Reshaping a minibinder against an Hpt domain

The starting design is a 91-residue minibinder that lays two helices against a helical face of its target, an Hpt domain-containing protein from Halocynthiibacter.

Target sequence: MDPKHQAAHATLEAAIAKATHLPVLDALVVAQFVELLGEKRAVFLVSEFTSEIEALSTRLESVLHLNELTPMRGDLHQASGAAATFGLRRLRAIVLALEQDYHSQGTVCFVELAALLRGLMQISSLEFRAAASNSEN

Starting design: MKKKKKYKLIVIVNGEEIEFDSKKKSLKEIDPSKLKNVIIKFYSPDKDLVEQFKSGLNLFSKMLERFDAEEYLEYLNAFIELFERRSLLKQ

Here is the predicted structure of the unmutated complex.
């Protein structure tokens, strides 16, 4: 995400709202990933990624102030890259929003955001498995 | 176009550098019983793709620490081929 473009939009709340309108999966990216690794390996790697998202979500539950995201940026950056690799488009956009140096309009609840992230990971995994199964044909 | 590459992959196994080409070499040719470490460098004019490779490889390496060397090399070879294909599609 281009920092100059983000500065024009200025808030975490807006970035998250925008991200929730994206498709859950990037279908082309998922198809490539499954073709090269096979369904079993691809599903296994995505299921292991769930642990990383769970760890991030747990840390988010303890966040009281926006500046407490700063120590998490390395882990958020890594999660963003992995999500892109797997084709988890919506999840990547949410993680990228948390990585950026946005301001808050004061309506962000990090407990609710952690729940959103956990739920999105579950939906992403389910849709990924469905897509991987269909690619076998 | 098939012989024109816009990316470079360097694989360093046990400190010895190998320039990797998926058509000529694979990580499966490496003796798993002698494997101590692997370092992989991926160069591409697509900077977003380079960052995705670095982030994804780091995560995959953590996940695959629990596998034996043979299975680790299989997953790693598939991961490398994925990014080679993505590099070629960007051309």
């Amino acid at each position: 995400m281009d920092p100059k473009h983000q500065a024009a939009h200025a808030t975490l709340e807006a970035a998250i709202a925008k991200a929730t309108h994206l498709p859950v999966l990037d279908a082309l990216v998922v198809a490539q990933f499954v073709e090269l690794l096979g369904e079993k390996r691809a599903v296994f790697l995505v299921s292991e990624f769930t642990s990383e998202i769970e760890a991030l979500s747990t840390r988010l539950e303890s966040v009281l102030h926006l500046n407490e995201l700063t120590p998490m940026r390395g882990d958020l950056h890594q999660a963003s890259g992995a999500a892109a690799t797997f084709g988890l488009r919506r999840l990547r956009a949410i993680v990228l929003a948390l990585e950026q140096d946005y301001h808050s309009q004061g309506t962000v609840c990090f407990v609710e955001l952690a729940a959103l992230l956990r739920g999105l990971m579950q939906i992403s995994s389910l849709e990924f498995r469905a897509a991987a199964s269909n690619s076998e044909n | 176009m098939k012989k024109k590459k816009k990316y470079k992959l360097i694989v360093i196994v046990n400190g010895e550098e190998i320039e990797f080409d998926s058509k000529k070499k694979s990580l499966k040719e490496i003796d798993p019983s002698k494997l101590k470490n692997v370092i992989i460098k991926f160069y591409s004019p697509d900077k977003d793709l380079v960052e995705q490779f670095k982030s994804g490889l780091n995560l995959f390496s953590k996940m695959l620490e629990r596998f034996d060397a043979e299975e680790y090399l299989e997953y790693l070879n598939a991961f490398i081929e994925l990014f080679e294909r993505r590099s070629l599609l960007k051309q």

The binder's first helix runs from a salt bridge with target R92, past target A84 and L45, to another with target E48. Its second helix meets target L36, L37, R41 and T85.

All structures and outcomes here come from computation, not measurement. Each step is compared with the baseline, the best design so far. Substitutions and numbered positions always belong to the binder.

Step 1 changes R to K at position 66, which pairs with target E48, and A to L at position 78, which rests on target L37. In which direction does this push binding?

Prediction: Upward, and both substitutions join the baseline. Lysine keeps the salt bridge, while leucine reaches target L36, L37 and R41 from the second helix. Fuller cover of this largely nonpolar patch may explain the gain.

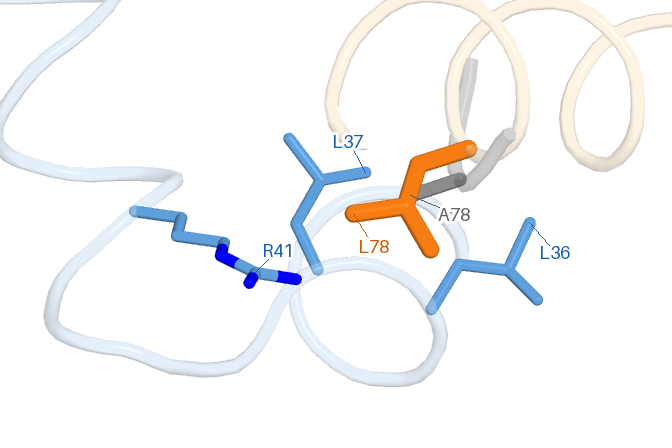
A to L at position 78 beside target L36, L37 and R41, with the old side chain gray, the new one orange and target residues blue. Dashes in these pictures mark polar contacts in a single prediction; the text follows the consensus of the predictions, so the two can differ.

Step 2 changes E to D at position 51, S to G at 55 and R to K at 85. The glutamate grazes target H77, the serine hydrogen-bonds to it, and the arginine pairs with target E35. How does the variant compare?

Prediction: It probably outperforms the baseline, and all three carry forward. Aspartate settles against target H77, glycine lightly meets target Q78, G81 and A82, and lysine gives up the salt bridge. Smaller side chains may let the first helix sit closer.

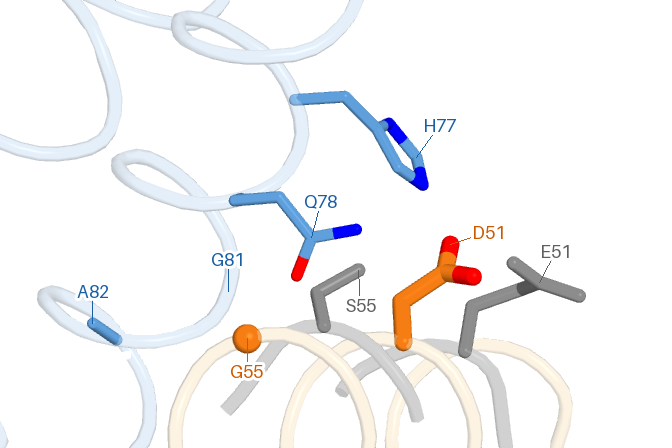
S to G at position 55 and E to D at 51, near target H77, Q78, G81 and A82.

Step 3 changes Q to E at position 52, which contacts target A84 and T85, and F to M at 83, which leans on target T85. With only these differences, would binding remain the same?

Prediction: No, it would decrease, so the baseline stays. Glutamate keeps the backbone hydrogen bond to target T85, but methionine finds no lasting contact. Losing the ring or putting charge against a small neutral patch could be responsible.

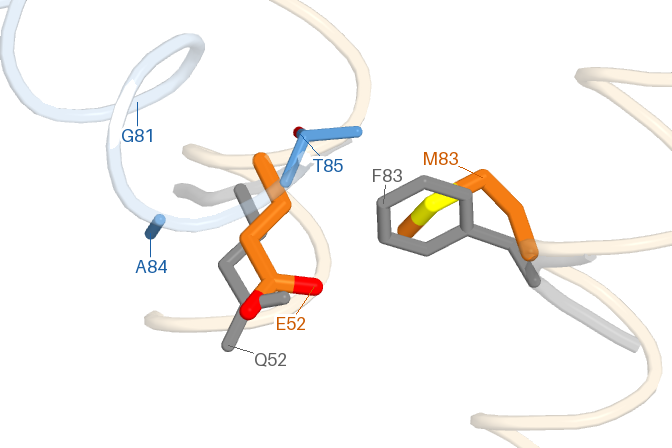
Q to E at position 52 and F to M at 83, near target G81, A84 and T85.

Step 4 changes Y to M at position 75, which lies against target R41, F44 and L45, and R to Q at 86, which hydrogen-bonds to the backbone of target T85. Does this favor or disfavor binding?

Prediction: It strongly disfavors binding and is dropped. Methionine touches target L37 and R41 but leaves F44 and L45, and glutamine loses the hydrogen bond. The second helix probably loosens at two points.

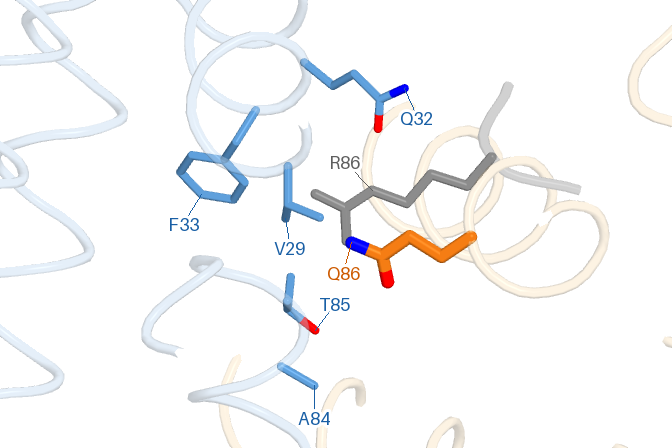
R to Q at position 86, near target V29, Q32, A84 and T85.

Step 5 changes F to V at position 60, which touches target L45, and M to V at 63, which spans target F44, L45 and E48. Might this variant be expected to bind more poorly?

Prediction: No; it should bind far better, and it becomes the baseline. Binder V60 keeps target L45 and binder V63 keeps target F44. Binder K66 now also meets that ring, and binder E71 pairs with target R41, though a salt bridge to target E52 goes. Less bulk on the first helix may let neighboring residues seat better.

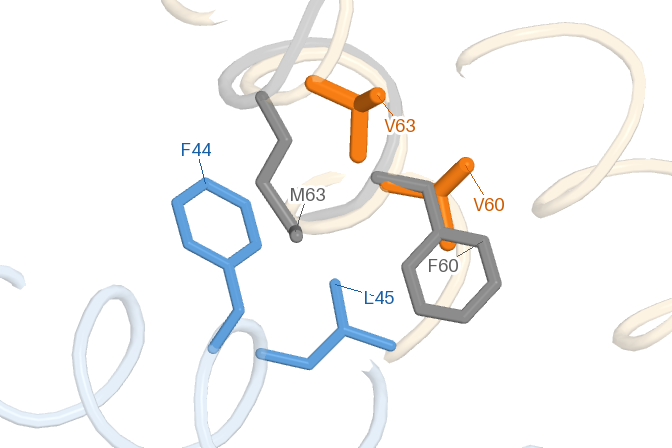
F to V at position 60 and M to V at 63, near target F44 and L45, with the old binder laid onto the new pose.

Step 6 changes G to A at position 56, Y to Q at 75 and K to A at 90. The glycine skims target A82 and T85, the tyrosine covers target R41, F44 and L45, and the lysine has no regular partner. Can this variant out-bind the baseline?

Prediction: No, it falls far short and is set aside. No reliable bound arrangement emerges, so there are no new contacts to interpret. Crowding at 56 and the missing ring are plausible causes.

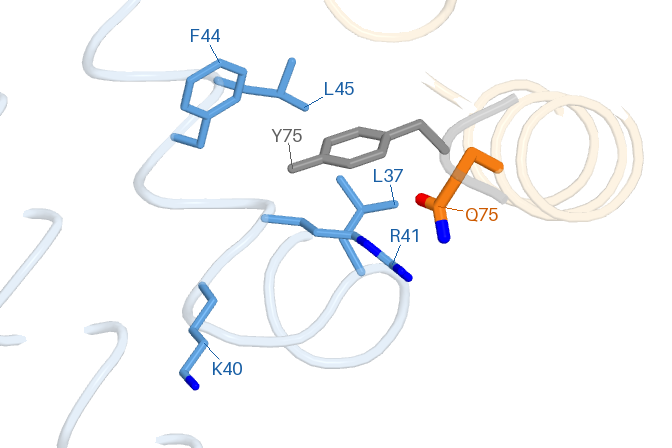
Y to Q at position 75, near target R41, F44 and L45.

Step 7 changes E to I at position 74, Y to Q at 75 and L to Q at 89. The glutamate shares target R41 with the tyrosine, and the leucine brushes target Q32. Which way does binding move?

Prediction: Downward, leaving the baseline unchanged. Isoleucine hardly reaches target R41, and binder Q75 loses target F44 and L45. A new hydrogen bond from binder Q89 to target Q32 apparently cannot repay the lost packing.

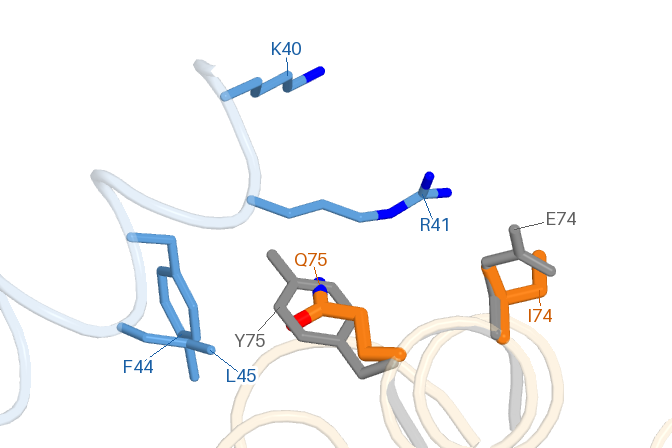
Y to Q at position 75 and E to I at 74, near target R41, F44 and L45.

Step 8 changes N to S at position 58, against target Q78, and F to L at 67, a loop residue against target F44. How does this measure up to the baseline?

Prediction: It probably underperforms and is not kept. Serine adds a hydrogen bond to target Q78 and leucine still meets target F44, but binder K66 leaves that ring and binder E71 loses its salt bridge. The loop phenylalanine may help position both neighbors.

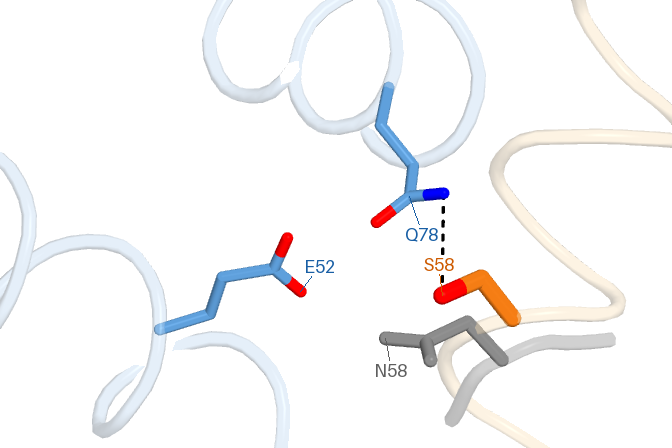
N to S at position 58, near target E52 and Q78.

Step 9 changes E to K at position 16, on a strand outside the interface, G to A at 56, close to target A82 and T85, and N to S at 58, against target Q78. Would binding stay the same?

Prediction: No, it would weaken, so the baseline holds. Alanine presses on target T85 and serine hydrogen-bonds to target Q78, while binder V60 and K66 lose target L45 and F44, respectively. Other contacts form, leaving the cause unclear.

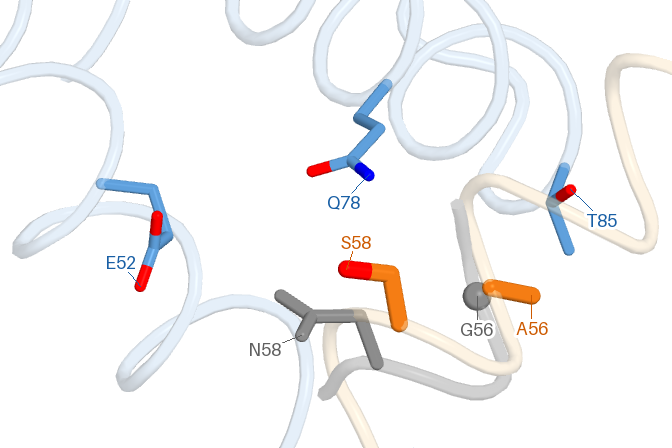
N to S at position 58 and G to A at 56, near target E52, Q78 and T85.

Step 10 changes G to S at position 55, V to M at 63 and Y to R at 75. The glycine skims target Q78, G81 and A82, the valine meets target F44, and the tyrosine covers target R41, F44 and L45. Does this help or hinder binding?

Prediction: It greatly hinders binding and is discarded. The binder shifts, with serine bonding to the target backbone at G81 and A82, and arginine at L36. Methionine spreads over target R41, F44 and L45. Restored bulk and a positive charge near target R41 may displace the helices.

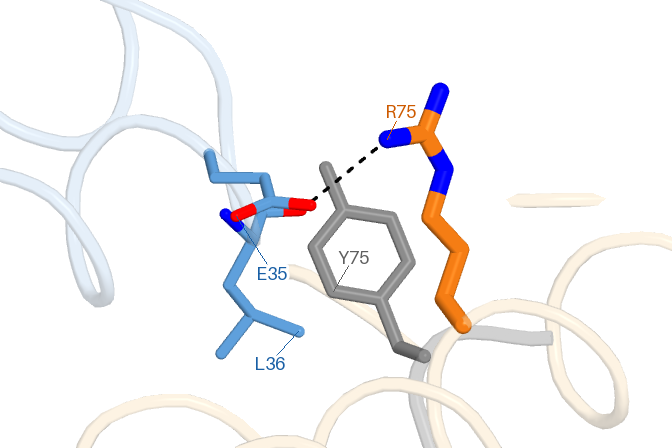
Y to R at position 75, near target E35 and L36, with the old binder laid onto the new pose.

Step 11 changes G to A at position 56, beside target A82 and T85, and Y to Q at 75, over target R41, F44 and L45. Should poorer binding be expected?

Prediction: Yes, far poorer, and the baseline remains. As in step 6, the binder cannot be placed reliably, so that result does not require the substitution at 90. Steps 7 and 9 each contain one of this pair and suffer less, suggesting compounding costs.

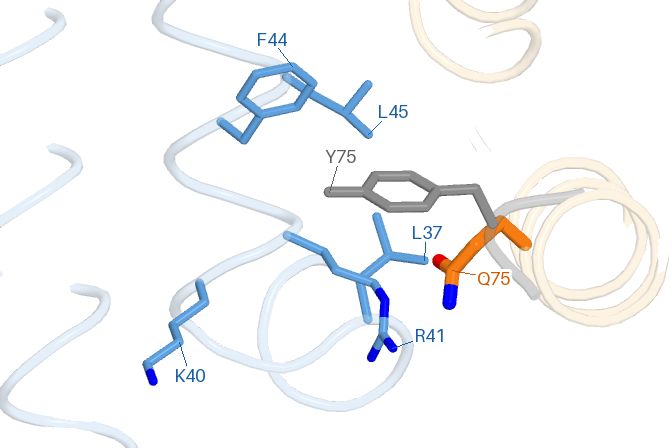
Y to Q at position 75, near target L37, R41, F44 and L45.

Step 12 changes Y to Q at position 75, over that same patch, and F to L at 79, against target T85. Can this variant beat the baseline?

Prediction: No, it trails by a wide margin and is dropped. Glutamine retains only target R41, and leucine scarcely reaches target T85. Removing two rings probably leaves the second helix underpacked.

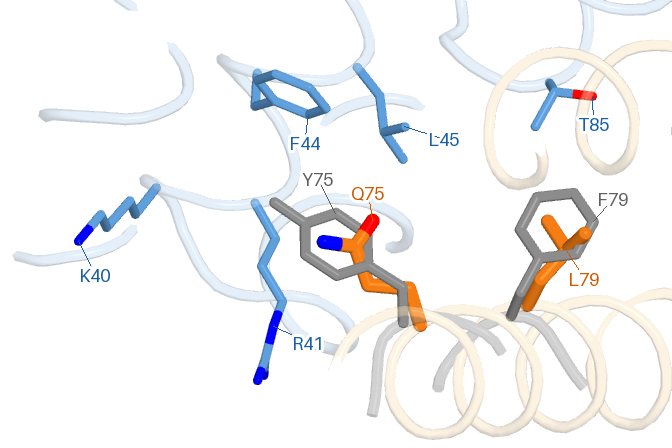
Y to Q at position 75 and F to L at 79, near target R41, F44, L45 and T85.

Step 13 changes K to N at position 4, in a loop, and E to K at 70, in the second helix. Neither consistently touches the target. Where does this push binding?

Prediction: Nowhere; it stays about level, and the baseline is retained. The new residues also lie outside the interface, which probably explains the tolerance.

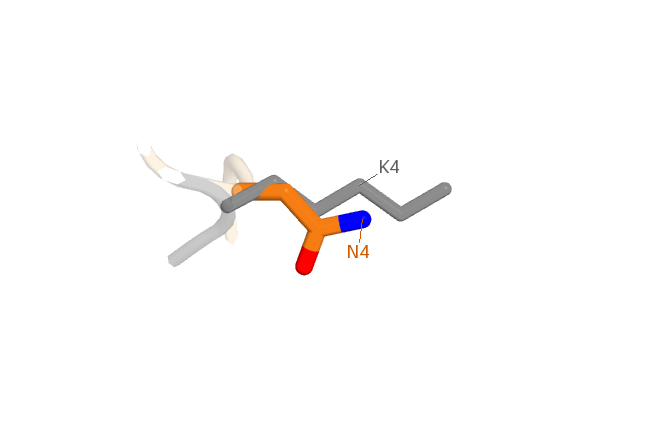
K to N at position 4, with no target residue close enough to draw.

Step 14 changes L to K at position 59, nestled against target E48, F49 and F86, and Y to P at 75, over target R41, F44 and L45. How does the variant fare?

Prediction: It probably does much worse than the baseline and is not kept. No dependable placement is found. Lysine would bring charge to an aromatic patch, and proline could disturb the second helix.

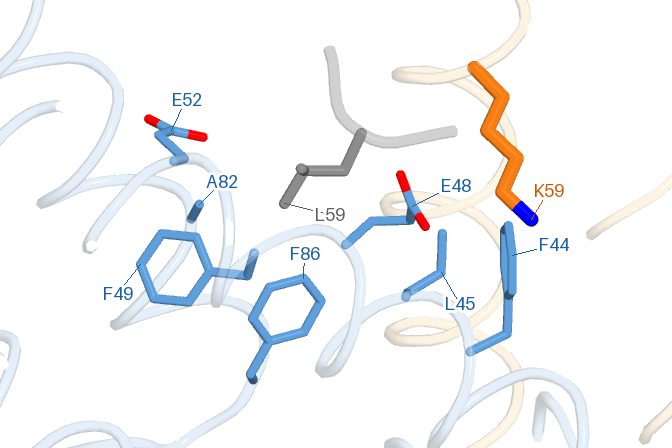
L to K at position 59, laid onto the earlier design's pose near target E48, F49 and F86.

Step 15 changes Q to A at position 52, K to Y at 66 and L to Q at 82. The glutamine contacts target A84 and T85, the lysine target F44 and E48, and the leucine target Q32, F33 and L36. Would binding be unchanged?

Prediction: No, it would drop sharply, so the baseline stands. Most contacts persist, but alanine packs less, tyrosine cannot form the salt bridge to target E48, and glutamine puts a polar group against target F33 and L36. The chemical match is probably poorer.

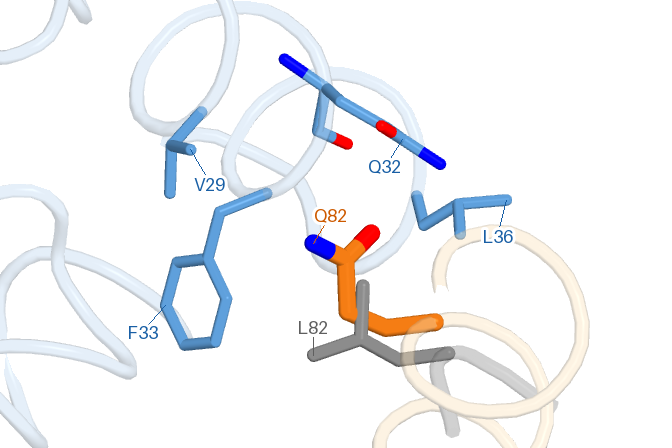
L to Q at position 82, near target V29, Q32, F33 and L36.

Step 16 changes F to Y at position 53, which grazes target T85, and V to E at 60, which rests on target L45. Is binding favored or disfavored?

Prediction: It is heavily disfavored, and neither substitution is kept. The bound arrangement becomes uncertain. Burying a charge against target L45 is a plausible cause, though the added hydroxyl may also matter.

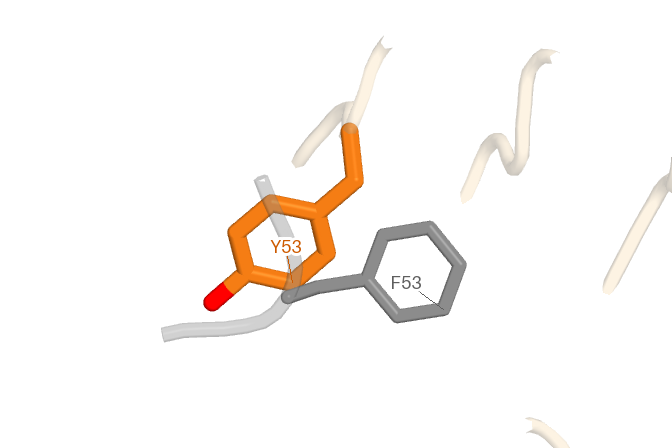
F to Y at position 53, laid onto the earlier design's pose, with no target residue close enough to draw.

The best design comes from step 5, carries the substitutions of steps 1, 2 and 5, and is predicted to bind far better than the start.

Final design: MKKKKKYKLIVIVNGEEIEFDSKKKSLKEIDPSKLKNVIIKFYSPDKDLVDQFKGGLNLVSKVLEKFDAEEYLEYLNLFIELFEKRSLLKQ

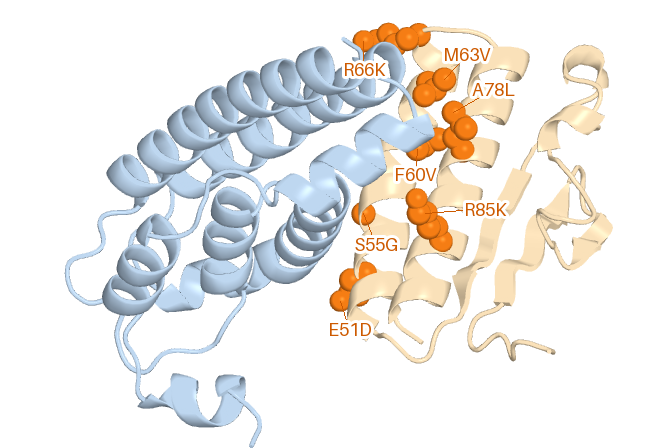
The final complex, with the target pale blue, the binder pale orange and side chains that differ from the start as orange spheres.

Because substitutions come in groups, preferences at single positions remain inferences. The predictions favor a compact first helix, with glycines at 55 and 56, valines at 60 and 63 facing target L45 and F44, and leucine at 59 against target F49 and F86. Further along, they favor tyrosine at 75, phenylalanines at 67, 79 and 83, and leucines at 78 and 82 over target L37 and L36.

Around this core, the modelled interface pairs binder D48, K66 and E71 with target R92, E48 and R41. Binder D51 hydrogen-bonds to target H77, and binder Q52 and R86 to target T85. The predictions argue against adding bulk at the small positions, placing polar or charged groups in the core, and trading aromatic packing for extra hydrogen bonds.